# Side-chain chemistry at the interface between a minibinder and a glyoxalase-like domain

The site considered here, on a bacterial glyoxalase-like domain protein, poses a mixed chemical problem. Aromatic and methionine side chains from its strands, loops and helices form a nonpolar surface interspersed with charged groups, so a binder must cover the former while accommodating the latter. All structures and effects on binding described below are computational estimates, and none has been tested experimentally.

Target sequence: MKTEASDCQLRVCLTVPDAVAALEWYANVFGGSEVMRMTYPGTEKIMHAEMKIGSSLLMICDEIADFVPRSARTLGNSPVTFMLYTADCDSLFERATASGAQVMMSPSDMFWGDRYCQVIDPFGNRWSLLTHKEDLSFEEMETRKNKFFASLEKSH

Starting binder sequence: GDEAEEELREKILEAIEDFNEQVQYVYELMKDSGPDDPYARFAARRALFQLFVRFFFRLRDILEESEFEEERRR

A model of the two together, with the target as the first chain:
Amino acid sequence: MKTEASDCQLRVCLTVPDAVAALEWYANVFGGSEVMRMTYPGTEKIMHAEMKIGSSLLMICDEIADFVPRSARTLGNSPVTFMLYTADCDSLFERATASGAQVMMSPSDMFWGDRYCQVIDPFGNRWSLLTHKEDLSFEEMETRKNKFFASLEKSH
Amino acid sequence: GDEAEEELREKILEAIEDFNEQVQYVYELMKDSGPDDPYARFAARRALFQLFVRFFFRLRDILEESEFEEERRR
């Protein structure tokens, strides 16, 4: 971790329609570990919660009617894509879809050595799940690129 | 009919050509920075990811529009 050049830390606070369900979903699918939660007095609504996913900390709270921010589900889209680098993105993809995620892109090998897939979780958030499978040299990347586009040109 | 099939093919070819041009640009940037520099390769992979995702969904949109038009014709 940098010290003098970077003396701040970025944190994401994700607003969702059902934070209790989201905490459970992220634990089950991404192996997230809940750090803490705080509810609004007299309710089950999450005022603030924290979860570790690998080395990253995600803050989560419930969307409250007539207050900002709104969830991706309420907005109908999101300007954010979460990117998870993992040793086995296929396993995460399978757990996500079995748990109700919408498939946006099924796992595929990319010509530059990564494997990618993309889902939308039940709360409307977009996740790209990636595995770095091969560390290719420039020459190897160029060869794979040429083969990929040659294959596309043969498609009628 | 034949016009719809030709229009579909033209849209797919245009998307492929646009993606190819974008990928070439990324490769030129990587080459100019030092083709075996690990940082240049990491940056290229991140850029290629973004370009491919846009290409993938552009293709999906083209195909879905074609299927919708085919259903209306029936």

The 74-residue binder presents two helices and their connecting loop. Positions up to 74 refer to the binder, and all higher numbers to the target. Each variant is made from, and compared with, the best design so far, termed the incumbent.

## 1. I16D/F55L

After I16D/F55L, predicted binding is greatly reduced, and the starting design remains the incumbent. I16 in helix 1 and F55 in helix 2 both rest against the target's L152. Placing a carboxylate beside this leucine while shrinking its other partner plausibly disrupts a nonpolar cluster, but the variant cannot be placed reliably on the target, so its contacts are unknown.

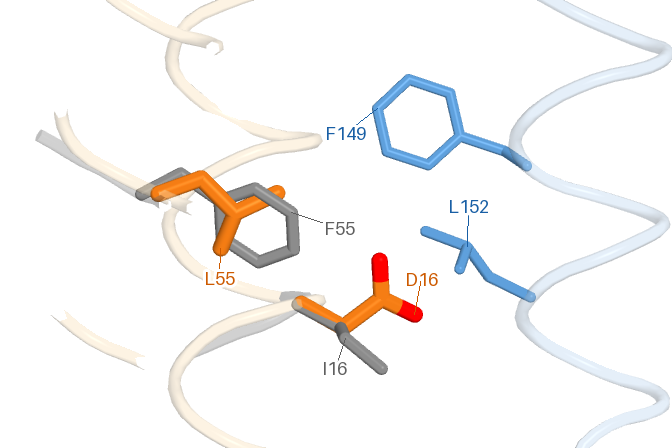
I16D/F55L near F149 and L152, with the variant laid onto the earlier pose; in all close-ups, old side chains are gray, new ones orange and target residues blue. These views use one predicted model apiece and draw its polar contacts as dashes; some don't hold up in repeat predictions, and the text doesn't count them.

## 2. N20R

The N20R variant's predicted engagement with the target intensifies, and it becomes the incumbent. Arginine preserves the asparagine's contact with F149 and adds a salt bridge to E153. Its long side chain appears well suited to this part of helix 1, where an aromatic ring and an acid lie close together.

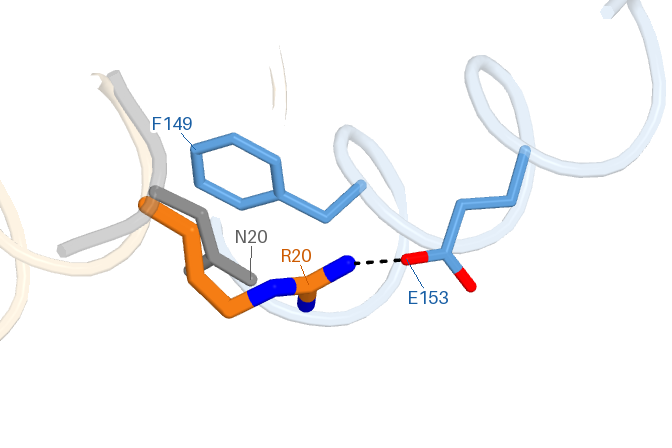
N20R with target residues F149 and E153.

## 3. Y27F/R41K

One would expect Y27F/R41K to bind more tightly than the incumbent, and both changes are carried forward. F27 loses the tyrosine's hydrogen bond to the M141 backbone but still touches F111, F138, M141, E142 and K145. In helix 2, K41 keeps the arginine's hydrogen bond to the L136 backbone, adding a salt bridge to D135 and contact with M141. The loop residue D36 also engages S137 and the F138 backbone. These additions may explain the gain, although neither change is isolated.

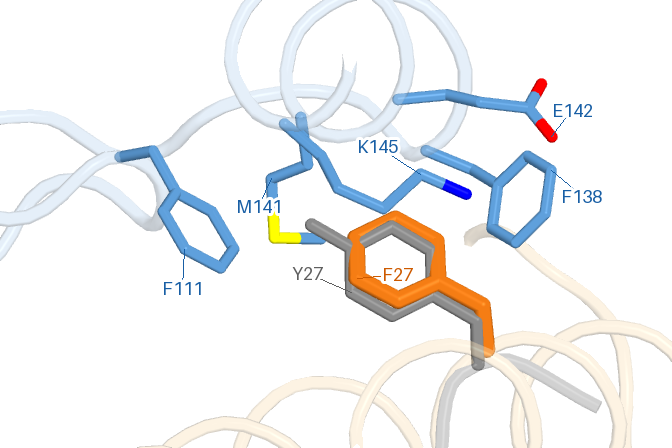
Y27F among F111, F138, M141, E142 and K145.

## 4. L13R/F49A/V53A

After L13R/F49A/V53A, the predicted affinity is higher, and this variant becomes the incumbent. L13 only grazes H156, and R13 has no persistent partner. In helix 2, A49 gives up the phenylalanine's contacts with M83, S128 and L130, but retains Y116 and hydrogen-bonds to it through its own backbone. A53 also stays against Y116, which F52 now reaches. Smaller side chains may let the helix settle against the target's strands, though the credit cannot be divided.

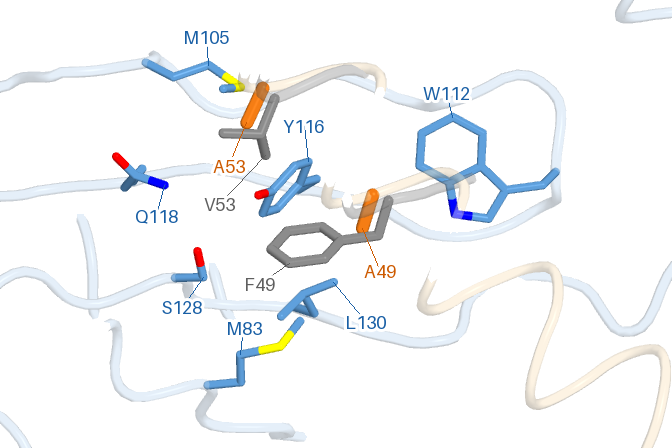
F49A/V53A near M83, Y116, S128 and L130.

## 5. F19M/L48F/F56L

It seems that F19M/L48F/F56L is unfavorable to modeled binding, and it is set aside. In helix 1, M19 keeps F149 but loses F148. In helix 2, F48 touches F111 and W112 just as leucine does, while L56 adds Y116 and Q118 to its M105 contact. The R45 salt bridge to D114 disappears. Reduced aromatic contact at 19 and extra bulk at 48 are both possible causes.

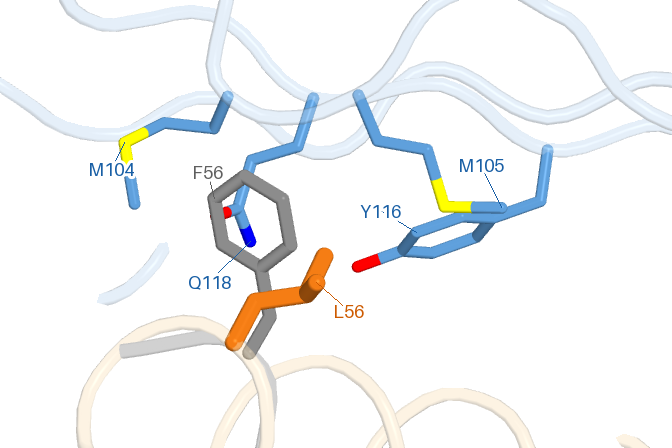
F56L near M104, M105, Y116 and Q118, with the old binder laid onto the new pose.

## 6. D36Y/R45V/F52L

With D36Y/R45V/F52L, predicted binding falls sharply, and the incumbent stands. Y36 abandons S137 and the F138 backbone. V45 in helix 2 retains W112 but loses H132 and the salt bridge to D114, while L52 no longer reaches F148. Removing polar attachments from both the loop and the helix may have a cumulative cost.

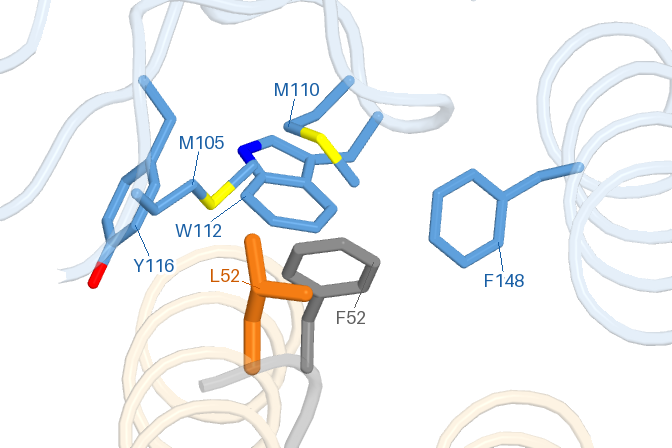
F52L among M105, M110, W112, Y116 and F148.

## 7. K31R/D36E

The K31R/D36E variant's modeled engagement likely remains steady, and it is not adopted. R31 in helix 1 keeps its contact with F138 and gains a salt bridge to E142, while E36 reproduces the aspartate's interactions. The new ion pair brings no evident benefit, perhaps because water competes for it.

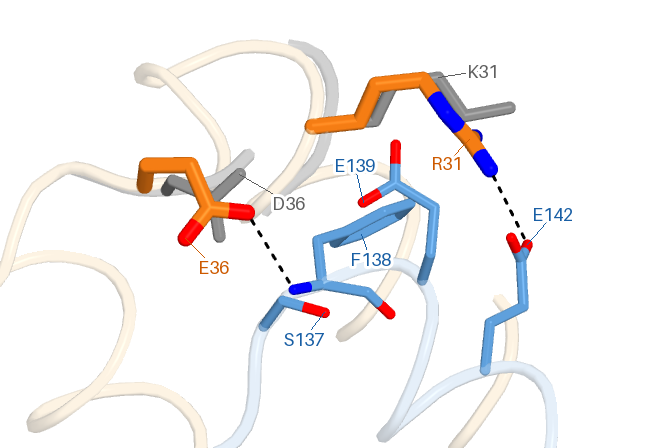
K31R/D36E near S137, F138, E139 and E142.

## 8. I12P/R20V/A49E

One would expect I12P/R20V/A49E to bind far more weakly than the incumbent, which is retained. P12 loses H156, and proline may distort helix 1. V20 keeps F149 but cannot pair with E153. E49 touches M83 and L130 and hydrogen-bonds to Y85, yet brings its negative charge close to D114. The binder shifts and F55 leaves L152; any of the changes could contribute.

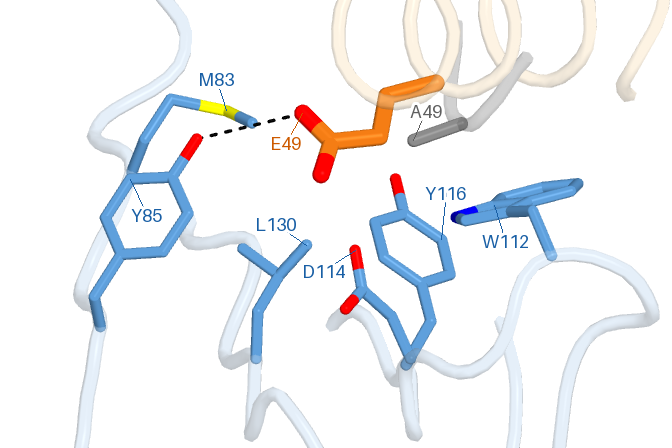
A49E near M83, Y85, D114 and L130.

## 9. A53G

After A53G, the predicted affinity is lower, so alanine stays. Glycine exchanges the alanine's packing against Y116 for a backbone hydrogen bond to that residue, and R45 loses its salt bridge to D114. The methyl group probably matters both as a nonpolar contact and because alanine supports a helix better than glycine does.

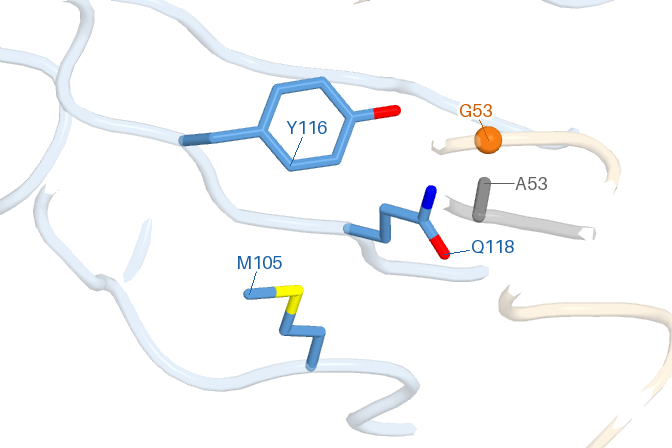
A53G near M105, Y116 and Q118.

## 10. L48F/F52L

In the model, L48F/F52L appears unfavorable to binding, and it is not kept. F48 gains no partner beyond F111 and W112, and L52 again loses F148. In helix 1, F27 and K31 separate from F138, and M30 from M141. A larger residue at 48 may displace its neighbors, although this pair alone cannot establish that.

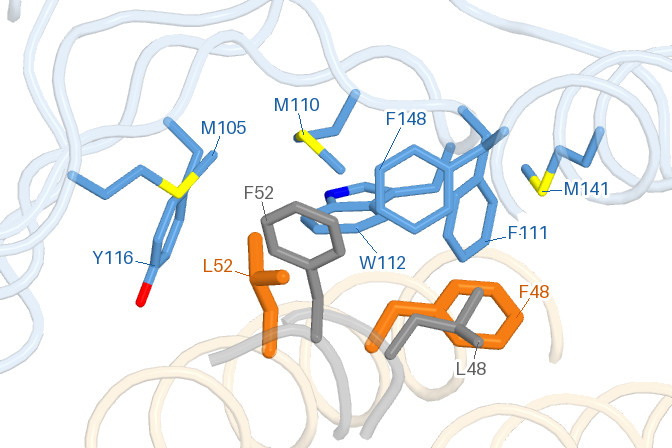
L48F/F52L near F111, W112, M141 and F148.

## 11. F52L/F56L

Following F52L/F56L, predicted binding is essentially unchanged, and the incumbent remains. L52 keeps M105, M110, W112 and Y116 but not F148, while L56 extends from M105 to Y116 and Q118. The R45 salt bridge and the hold of A49 on Y116 also lapse without evident cost. Tolerance of these leucines points toward L48F as the liability in variant 10, unless L56 compensates here.

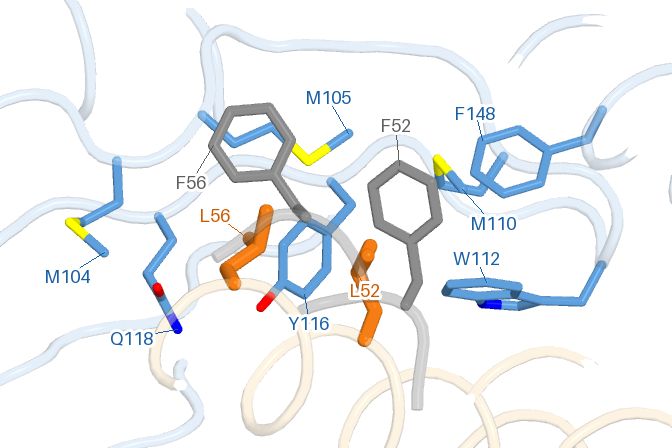
F52L/F56L near M105, M110, W112, Y116, Q118 and F148.

## 12. Q24D

The Q24D variant's predicted engagement holds level, so glutamine is retained. Q24 in helix 1 has no lasting target contact in the incumbent, whereas D24 forms a salt bridge with K145. The attraction may merely repay the cost of stripping water from the charged groups.

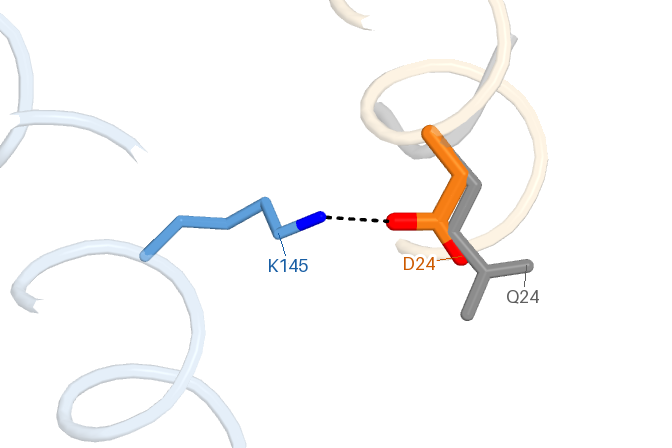
Q24D with the target's K145.

## 13. E14Q/E17R/A44M

One would expect E14Q/E17R/A44M to bind about as tightly as the incumbent, which it does not replace. Positions 14 and 17 in helix 1 have no stable target partner before or after. M44 in helix 2 newly reaches M141, but M30 loses that same residue, suggesting that one nonpolar contact simply replaces another.

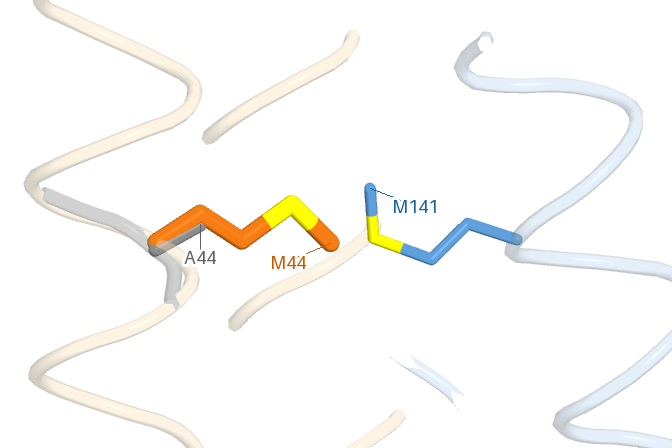
A44M with the target's M141.

## 14. F19M/M30Y

After F19M/M30Y, the computed affinity is lower, and neither change is kept. M19 again loses F148. Near the end of helix 1, Y30 fails to maintain the methionine's contacts with F138 and M141, and D36 also disengages. A flexible side chain may fit here better than a rigid ring, but F19M, shared with the weaker variant 5, is equally suspect.

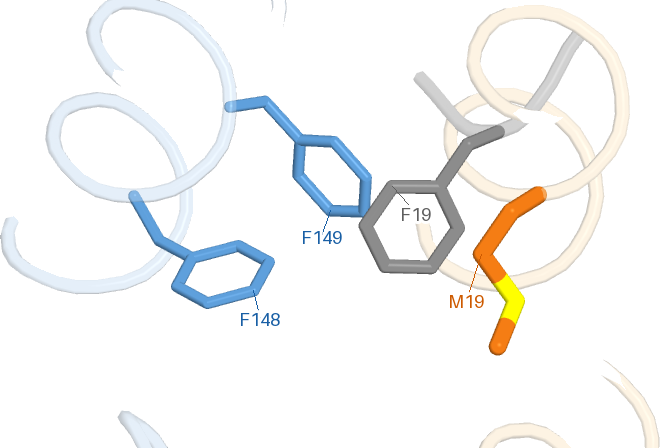
F19M beside F148 and F149.

## 15. F27Y/D36E/A49V

It seems that F27Y/D36E/A49V is inconsequential for predicted binding, leaving the incumbent in place. Y27 restores the hydrogen bond to the M141 backbone, and E36 keeps the loop contacts. V49 loses the backbone hydrogen bond to Y116 but still touches that residue, together with M83, W112 and L130. Barring compensation, either ring serves at 27, and a small nonpolar side chain suffices at 49.

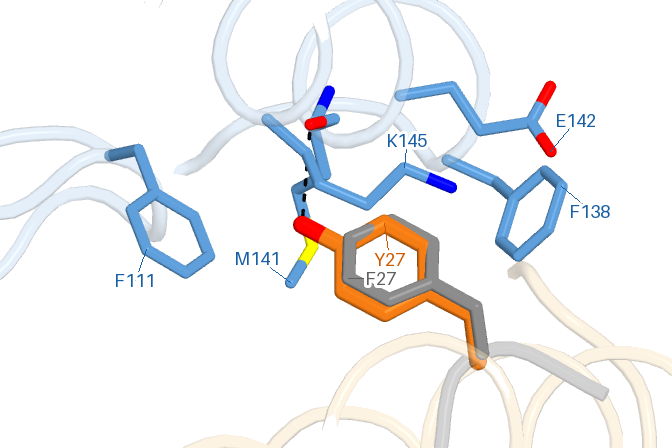
F27Y among F111, F138, M141, E142 and K145.

## 16. F19W/D36E/R60E

With F19W/D36E/R60E, modeled binding is much reduced, and the variant is discarded. W19 still meets F148 and F149, E36 behaves as before, and E60 in helix 2 rests against M104, which arginine only brushes. However, F52 loses F148 and F55 loses L152. The larger indole may crowd these neighbors away from the target, although the charge reversal at 60 cannot be excluded.

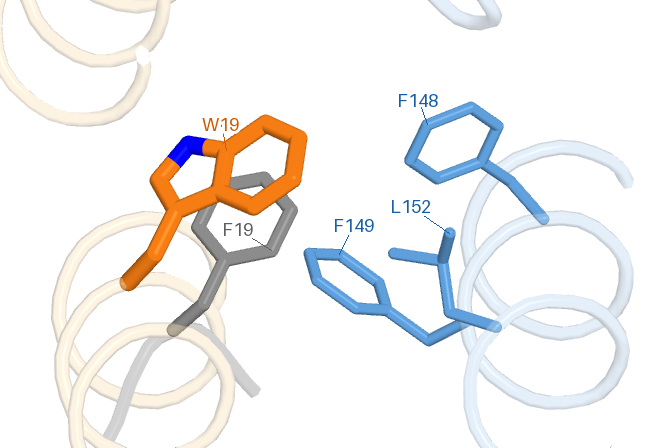
F19W near F148, F149 and L152.

## 17. D36E

The D36E variant's engagement is predicted to stay much the same, and aspartate is kept. Both acids touch S137 and hydrogen-bond to the F138 backbone, so the loop seems to accommodate either length. This suggests that the loss in variant 16 arises from its other changes.

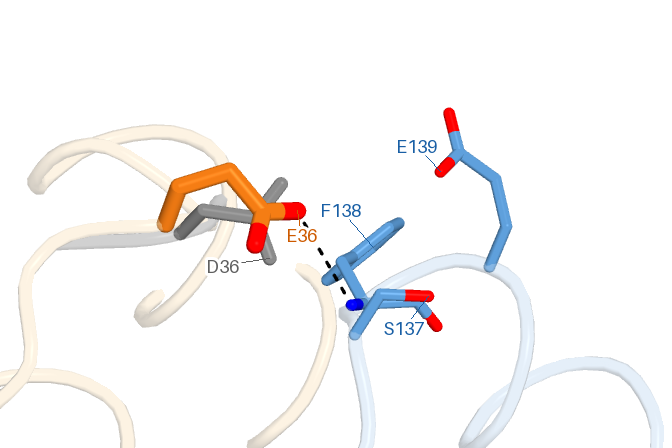
D36E beside S137, F138 and E139.

## 18. K41R/L48D

One would expect K41R/L48D to bind much more weakly, so the incumbent stays. R41 touches F138 but loses the lysine's interactions with D135, L136 and M141. D48 remains against F111 and W112, where a carboxylate is probably costly to bury. Since earlier incumbents accommodate R41, L48D is the likelier cause, though it is not isolated.

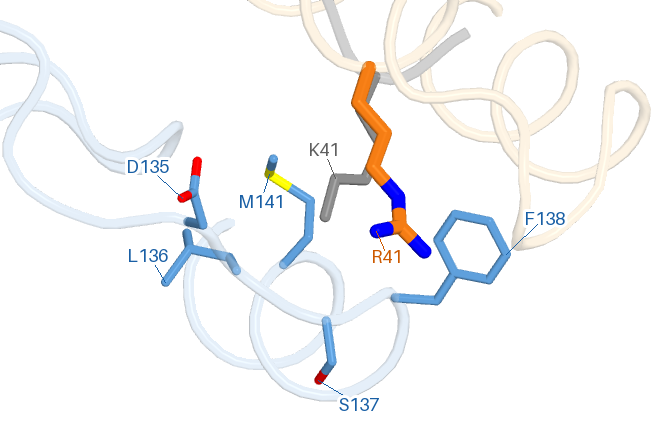
K41R near D135, L136, F138 and M141.

## 19. F19Y

After F19Y, the predicted affinity is about the same, and phenylalanine is retained. Tyrosine preserves the contacts with F148 and F149, although F52 loses F148. A six-membered ring appears to fit here with or without a hydroxyl.

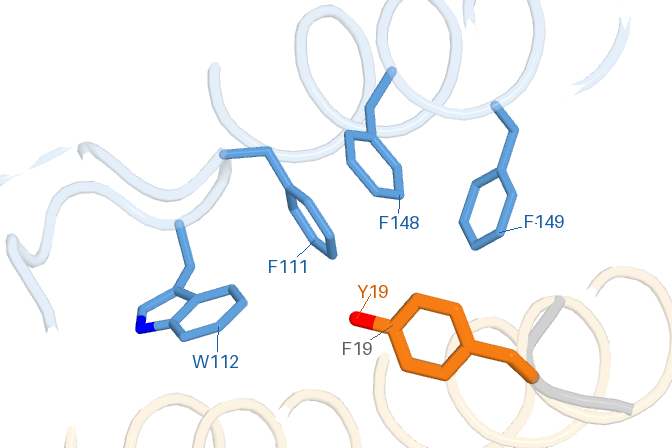
F19Y near F111, W112, F148 and F149.

## What the predictions favor

The best design is variant 4, which carries L13R/N20R/Y27F/R41K/F49A/V53A. Its interface is modeled with confidence, and its predicted binding is far better than that of the starting design.

Final binder sequence: GDEAEEELREKIREAIEDFREQVQYVFELMKDSGPDDPYAKFAARRALAQLFARFFFRLRDILEESEFEEERRR

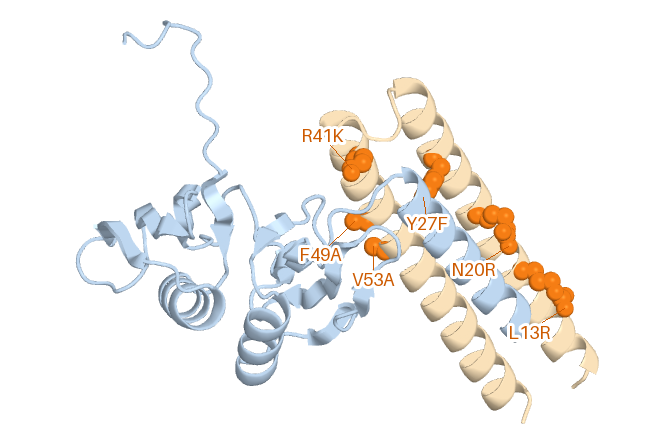
The final complex, with the target pale blue, the binder pale orange and side chains that differ from the start as orange spheres.

The predictions favor a nonpolar core fitted closely to the target. In helix 1, this means phenylalanine or tyrosine at 19 against F148 and F149, either ring at 27 between F111 and the helix bearing F138, and methionine at 30. I16 and F55 cover L152, and several of the largest predicted losses disturb this cluster. Helix 2 is best served by leucine at 48 against F111 and W112, alanine or valine at 49, and alanine at 53 against Y116. Positions 52 and 56 accept phenylalanine or, when changed together, leucine.

Among polar residues, the clearest support is for arginine at 20, paired with E153. The preferred design also has lysine at 41 for D135 and L136, arginine at 45 near D114, and an acid at 36 for the F138 backbone. Further salt bridges from 24 or 31 offer no predicted advantage.

Glycine at 53 is disfavored on its own. On the weaker evidence of combined changes, the predictions also argue against acids at 16, 48 and 49, methionine or tryptophan at 19, phenylalanine at 48, tyrosine at 30 or 36, valine at 20 or 45, and proline at 12.